# Fitting a minibinder to a GbsR/MarR family regulator

How can a small protein cover a surface where oily and charged side chains lie side by side? Burying nonpolar groups is generally favorable, while taking water away from a charge carries a cost. A helical site on the GbsR/MarR family transcriptional regulator from Thermococcus sp. poses this problem for a 92-residue minibinder.

Target sequence: MESEESPEFYVEKILESFGYPPAPARIYAQLLFSEKPKTITELARETGLGKSTVSTALRLLEHDGLVYSTKVGKKKLYHARSAFNRLLMFPERILKEYVVPLRKLLEQNPNENEKILKDVREFEELAKGILKLLDEFSKAGVAKPPGTP

Starting binder: SEARADELRLLMLSLLDQMIATVKEVRRAGQATDEQIAKLKRLFAQLQQATQDKDDEKKNEFAYMVKQPVALVGIKLGQWIAQHEEDKRAAQ

Structure prediction before any mutation:
């Protein structure tokens, strides 16, 4: 059972907020914080999900670029990507409610979370800059999409 | 590498700052000049290029992470340019 304040919990909620079903969200979060890539069998065992459920989740995640696989002999091993940009349709709420709390939680154990913490910090900084630019376009009154109010 | 990722991040932040400054100038003037539009196009092209992964087998995770938010900037800029061209045509 995953803690509601674990890094996995926040990543899972980020994915769910972009419309991922619970199983893909859980699988991605598991892989992202794993020390090594995993097989379907290992993921099924670790998550308690059936192998078919894990396989289906991985196919969706792979299609969306959140995971990739490698082959070692006959074994297929799955790896997570830090690919938050494919998830964000860029709502300011997701940045504030999930990304910022995730960064703060990772900072409690920075040596243990070094790579992902760096990625999340860099994403947060750039996302804030992009949001500011979009806001400036709105204020200038010249940037309007077709058919919007 | 980490050093190249830091350089890329700083480049993208600098490009964003320059675009923000240019849009603020347009807002204060009430309209964009052709030169300001050209500058925004150049800055966005550099920003978008920074998100491209030229090595399909070895991806820059930072650039990949921000690709979709940068695409949103491109959409808004394109709409802004279209409006500018329409306004320019109407003034002729």
């Amino acid at each position: 059972m995953e803690s509601e304040e674990s890094p996995e919990f926040y990543v899972e909620k980020i994915l769910e907020s972009f419309g991922y079903p619970p199983a893909p969200a859980r699988i991605y979060a598991q892989l992202l914080f794993s020390e090594k890539p995993k097989t379907i069998t290992e993921l099924a065992r670790e998550t308690g999900l059936g192998k078919s459920t894990v396989s289906t989740a991985l196919r969706l995640l792979e299609h969306d670029g959140l995971v990739y696989s490698t082959k070692v002999g006959k074994k297929k091993l799955y790896h997570a990507r830090s690919a938050f940009n494919r998830l964000l349709m860029f709502p300011e709420r997701i940045l504030k409610e999930y990304v910022v709390p995730l960064r703060k939680l990772l900072e409690q154990n920075p040596n243990e979370n070094e790579k992902i913490l760096k990625d999340v910090r860099e994403f947060e900084e750039l996302a804030k800059g992009i949001l500011k630019l979009l806001d400036e376009f709105s204020k200038a009154g010249v940037a309007k999409p077709p058919g919007t109010p | 590498s980490e050093a190249r990722a830091d350089e890329l991040r700083l480049l993208m932040l600098s490009l964003l700052d320059q675009m923000i400054a240019t849009v603020k100038e347009v807002r204060r003037a009430g309209q964009a000049t052709d030169e300001q539009i050209a500058k925004l196009k150049r800055l966005f092209a550099q920003l978008q290029q920074a998100t491209q992964d030229k090595d399909d087998e070895k991806k820059n995770e930072f650039a990949y992470m921000v690709k979709q938010p940068v695409a949103l900037v491109g959409i808004k800029l394109g709409q802004w340019i279209a409006q500018h061209e329409e306004d320019k045509r109407a003034a002729q």

All structures and binding effects here are computed from modelled interfaces, not measured. Each variant is made from, and compared with, the best design so far, called the incumbent. Changes always refer to the binder.

## 1. E61I

What happens when isoleucine replaces a glutamate in helix 3?

Prediction: The variant ranks far higher and becomes the incumbent. Binder E61 lies near target D119, another negative charge, whereas I61 has no lasting partner. Elsewhere, binder E2, K54 and K58 gain salt bridges to target K118, E122 and D119, respectively. The benefit probably comes from relieving repulsion and letting other charges pair.

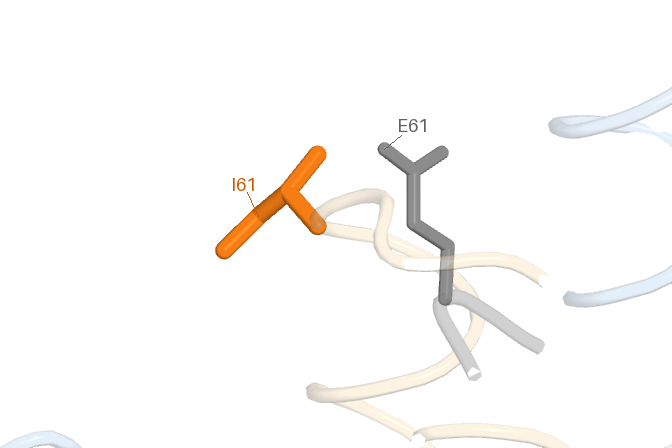
E61I, with the old side chain gray and the new one orange; target residues, otherwise blue, are too distant to be drawn. Only one of the repeated predictions is pictured each time, with dashes for its possible hydrogen bonds; the text counts only contacts that most of the models share.

## 2. W80Y

Does a smaller aromatic ring in helix 3 matter?

Prediction: The rank is essentially unchanged, so W80 stays. Both rings rest against target F137 and A140, and tyrosine also reaches target V142. Either seems adequate for this nonpolar patch.

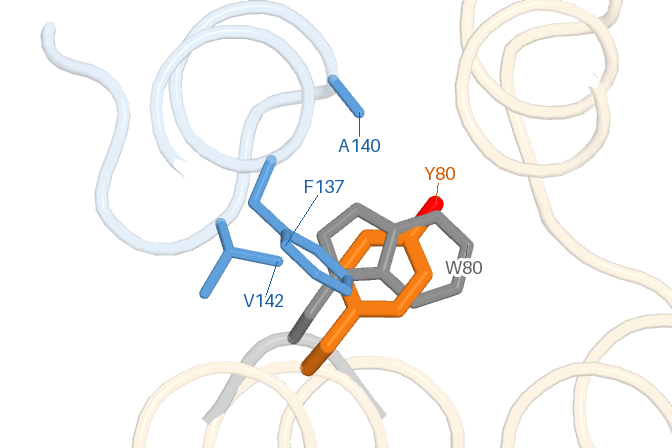
W80Y beside target F137, A140 and V142.

## 3. I20R/V66L

How does arginine in helix 1 fare alongside leucine in helix 3?

Prediction: The effect is positive, and both changes carry forward. Binder position 20 keeps its contact with target K132 and trades L133 for E136, a plausible neighbor for arginine. Binder L66 meets target F123 and L126 as valine does, perhaps filling the space better. Neither change can be credited alone.

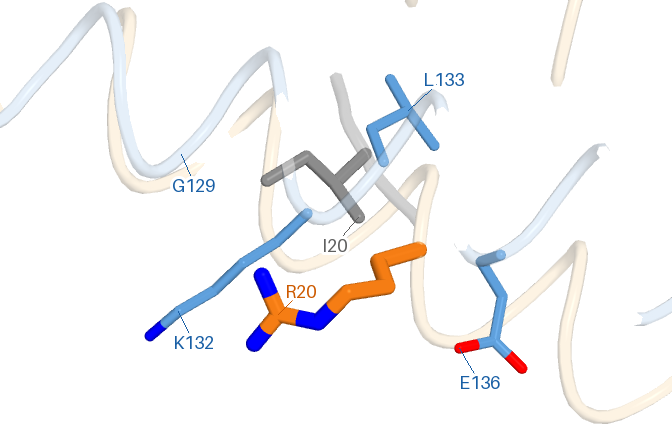
I20R among target G129, K132, L133 and E136.

## 4. V23K

What follows from exchanging a helix 1 valine for lysine?

Prediction: This variant ranks far lower, and V23 remains. Valine sits against target E136 and F137, while the variant cannot be placed reliably. A long, charged side chain may fit poorly beside the aromatic ring.

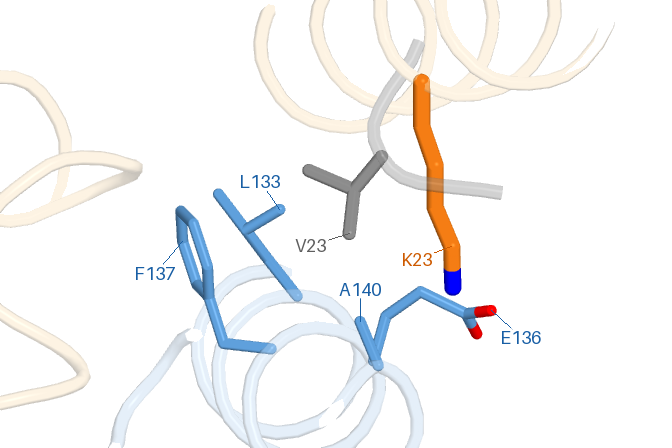
V23K laid onto the incumbent's pose, with target L133, E136, F137 and A140.

## 5. R20E

What does reversing the charge at binder position 20 do?

Prediction: The effect is neutral, and R20 is retained. Both residues lie along target K132 and E136. Glutamate forms a salt bridge with the lysine but approaches the like charge of E136, so attraction and repulsion may cancel.

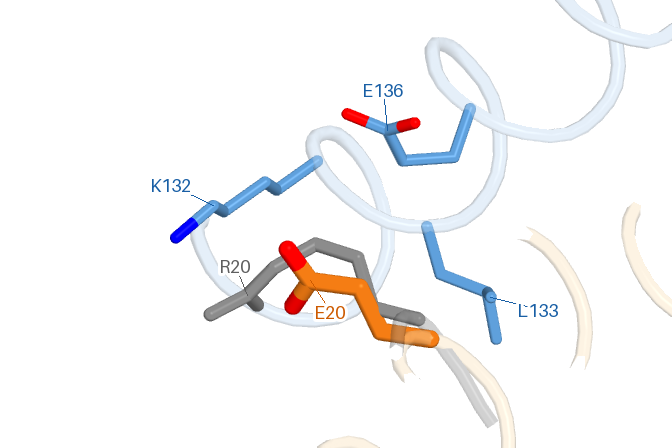
R20E with target K132, L133 and E136.

## 6. V73A/L77F

What if one helix 3 side chain shrinks while another grows?

Prediction: The pair ranks lower and is set aside. Binder V73 touches target L133 and L134, but alanine keeps only L134. Binder F77 presses on target F137, which leucine only grazes. Lost packing at 73 may outweigh that gain, though the bulkier ring could itself be costly.

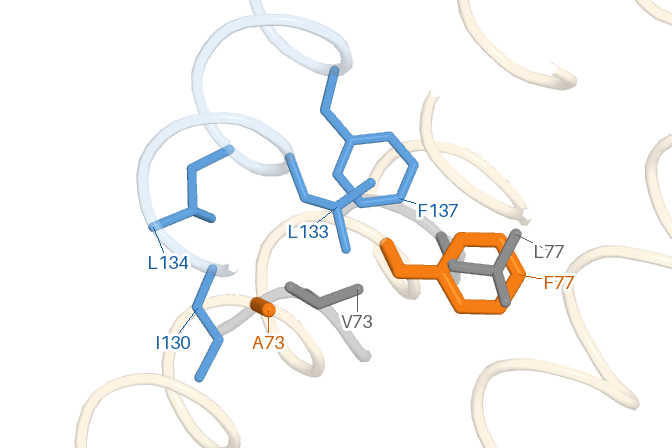
V73A/L77F near target I130, L133, L134 and F137.

## 7. R9V

How does valine compare with arginine early in helix 1?

Prediction: The two rank about level, leaving R9 in place. Valine gives up a salt bridge to target E125, maintains contact with E122 and adds L126. The new nonpolar contact may compensate, or the bridge may be worth little.

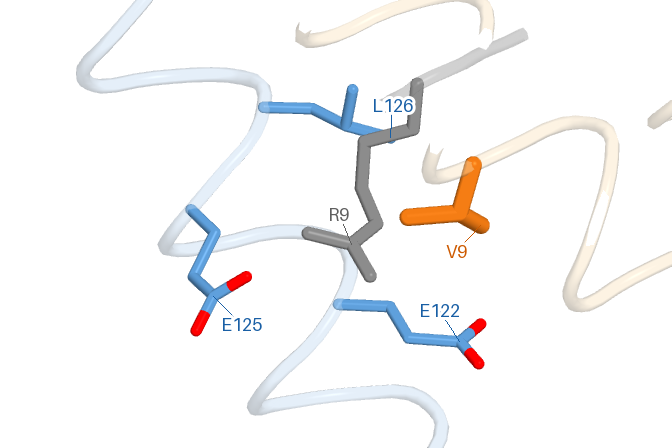
R9V beside target E122, E125 and L126.

## 8. R20P/K59R/L77H

What comes of proline in helix 1, arginine in a loop and histidine in helix 3?

Prediction: The effect is strongly negative, and none is kept. In the incumbent, R20 lies against target K132 and E136, while binder K59 and L77 skim target S82 and F137, respectively. The variant has no dependable modelled placement. Proline is a reasonable suspect because it interrupts helical hydrogen bonding, but its effect is not isolated.

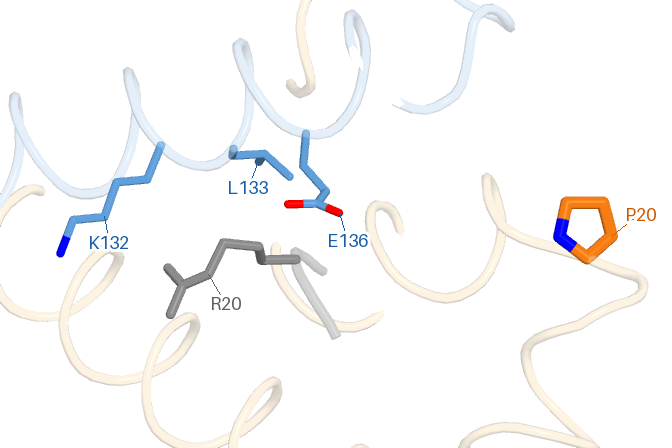
R20P laid onto the incumbent's pose, with target K132, L133 and E136.

## 9. N60L/V73A

Where does a loop leucine combined with alanine at binder position 73 rank?

Prediction: It ranks far lower, so the incumbent stands. Binder L60 touches target D119 but cannot make asparagine's hydrogen bond to it. Binder A73 only brushes target I130, L133, L134 and F137. Both variants containing V73A fall, which suggests that valine's bulk matters, although neither tests it alone.

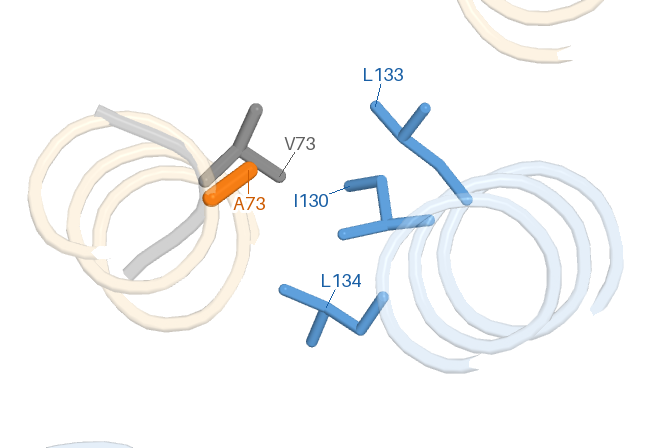
V73A with target I130, L133 and L134.

## 10. E2Q/N60R/L77M

How do glutamine in helix 1, arginine in the loop and methionine in helix 3 combine?

Prediction: Their effect is negative, and all are dropped. Binder Q2 and M77 make fuller contact with target K118 and F137, respectively, than their predecessors. Binder R60, however, loses the hydrogen bond to target D119 and finds no stable substitute. That loss, shared with the previous variant, may explain the decline.

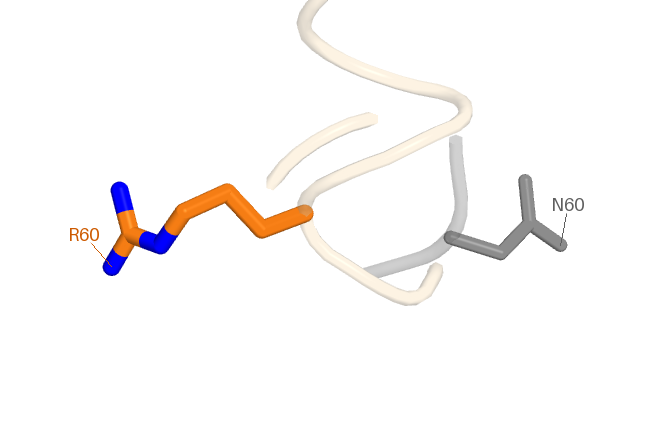
N60R, with no target residue close enough to be drawn.

## 11. L13N

What happens when a helix 1 leucine becomes a polar amide?

Prediction: The ranking hardly moves, and L13 stays. Packing against target E125 and L126 gives way to a hydrogen bond with E125. New contacts elsewhere, including a hydrogen bond from binder R20 to the backbone of target G129, may help balance the exchange.

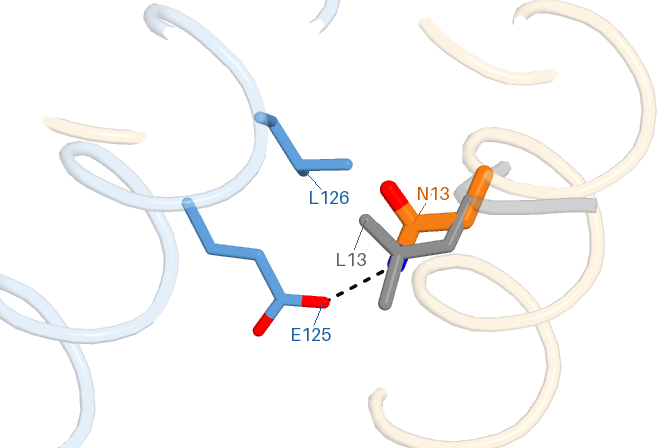
L13N beside target E125 and L126.

## 12. L16A/Q79M

What is the effect of alanine in helix 1 with methionine in helix 3?

Prediction: It is strongly negative, and the incumbent holds. Binder L16 nestles against target G129 and I130, whereas alanine merely grazes target L88. The binder shifts, and its N60 loses the hydrogen bond to target D119. Neither residue at binder position 79 engages the target consistently, so the likelier cause is the missing leucine, whose bulk can fill the space over a glycine.

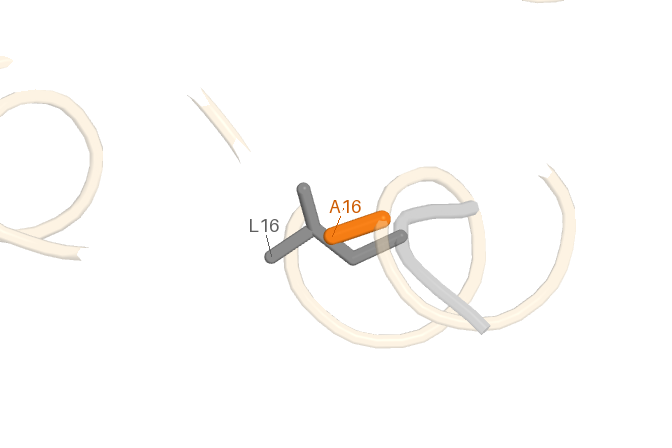
L16A, with the old binder laid onto the new pose and no target residue near enough to show.

## 13. M19F/I61Y/F62Q

What if rings appear at binder positions 19 and 61, in helices 1 and 3, while one leaves 62?

Prediction: The variant ranks far lower and is not adopted. Binder F19 adds target F137 to the existing L133 contact, and binder Y61 lacks even isoleucine's faint contacts. Binder Q62 swaps packing against target L102, V120 and F123 for a hydrogen bond to the D119 backbone. The binder moves, losing polar links from its K54, K58 and N60. Removing F62 from its hydrophobic cluster is a plausible cause.

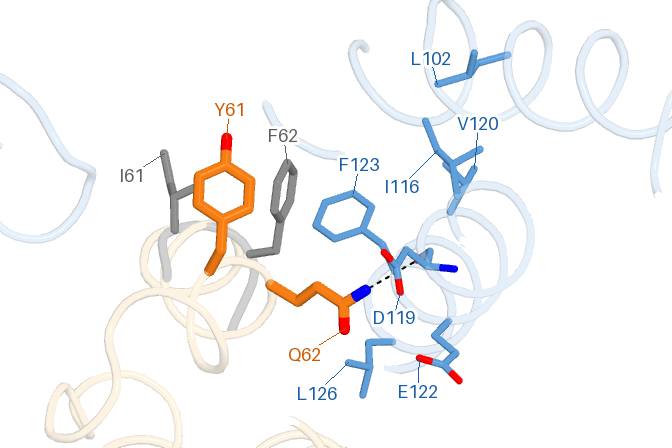
I61Y/F62Q with target residues including L102, D119, V120 and F123.

## 14. Q31Y/K54F/W80M

How do tyrosine in a loop, phenylalanine in helix 2 and methionine in helix 3 fare?

Prediction: Together they rank higher and form the new incumbent. Binder F54 trades a salt bridge with target E122 for packing against L126. Binder M80 keeps target F137 but loses V142, and binder position 31 has no steady partner before or after. Extra cover for target L126 may help, though no change is tested separately.

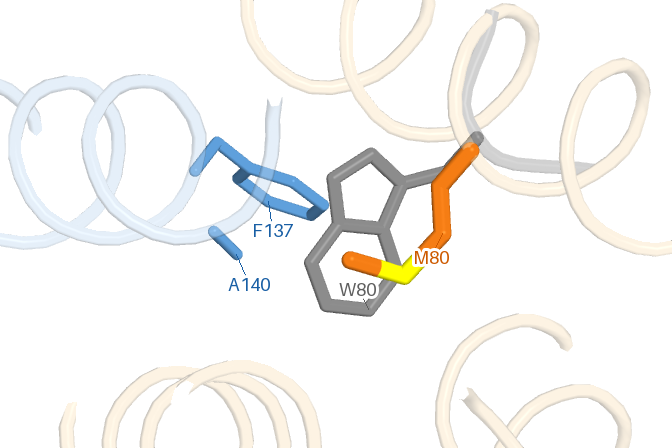
W80M beside target F137 and A140.

## 15. F62I/Y64L/L66M

What results from making two helix 3 aromatics aliphatic and a nearby leucine methionine?

Prediction: The variant ranks lower and is not kept. Binder I62 retains target D119 and F123 but loses L102, I116 and V120. Binder L64 lacks tyrosine's slight contact with target S17, and binder M66 exchanges target A127 for I130. The shorter reach at 62 may be responsible.

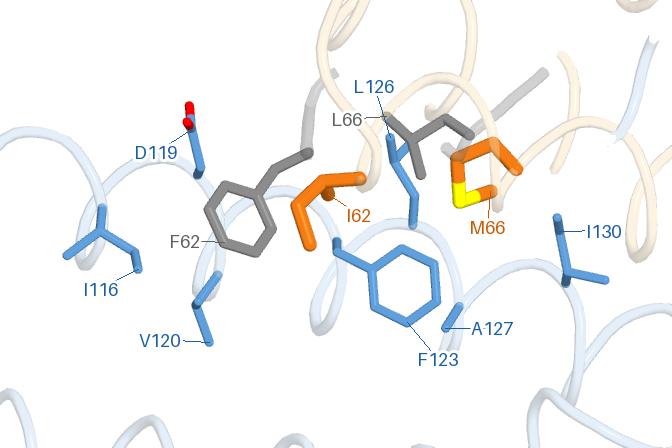
F62I/L66M with target residues including I116, V120, F123, L126 and I130.

## What this target wants from a binder

The best design is variant 14, carrying I20R/Q31Y/K54F/E61I/V66L/W80M. It ranks far higher than the start, and its interface is predicted with confidence.

Final binder: SEARADELRLLMLSLLDQMRATVKEVRRAGYATDEQIAKLKRLFAQLQQATQDFDDEKKNIFAYMLKQPVALVGIKLGQMIAQHEEDKRAAQ

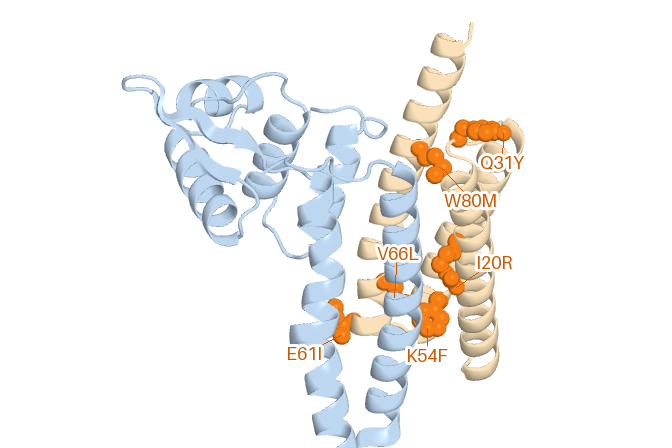
The final complex, with the target pale blue, the binder pale orange and side chains that differ from the start as orange spheres.

The predictions favor continuous nonpolar cover from target F123 through L126, I130 and L133 to F137. On the binder, that suggests an aromatic ring at 62, leucines at 16 and 66, compact valines at 23 and 73, and possibly phenylalanine at 54. Of these, only position 23 is tested alone.

Near target D119, the models favor an uncharged residue at binder position 61 and, less certainly, a hydrogen-bonding asparagine at 60. Binder positions 9, 13, 20 and 80 each tolerate the single substitution tried there.

The predictions argue most directly against glutamate at binder position 61 and lysine at 23. Combined changes also caution against proline within helix 1 and smaller side chains at 16, 62 and 73.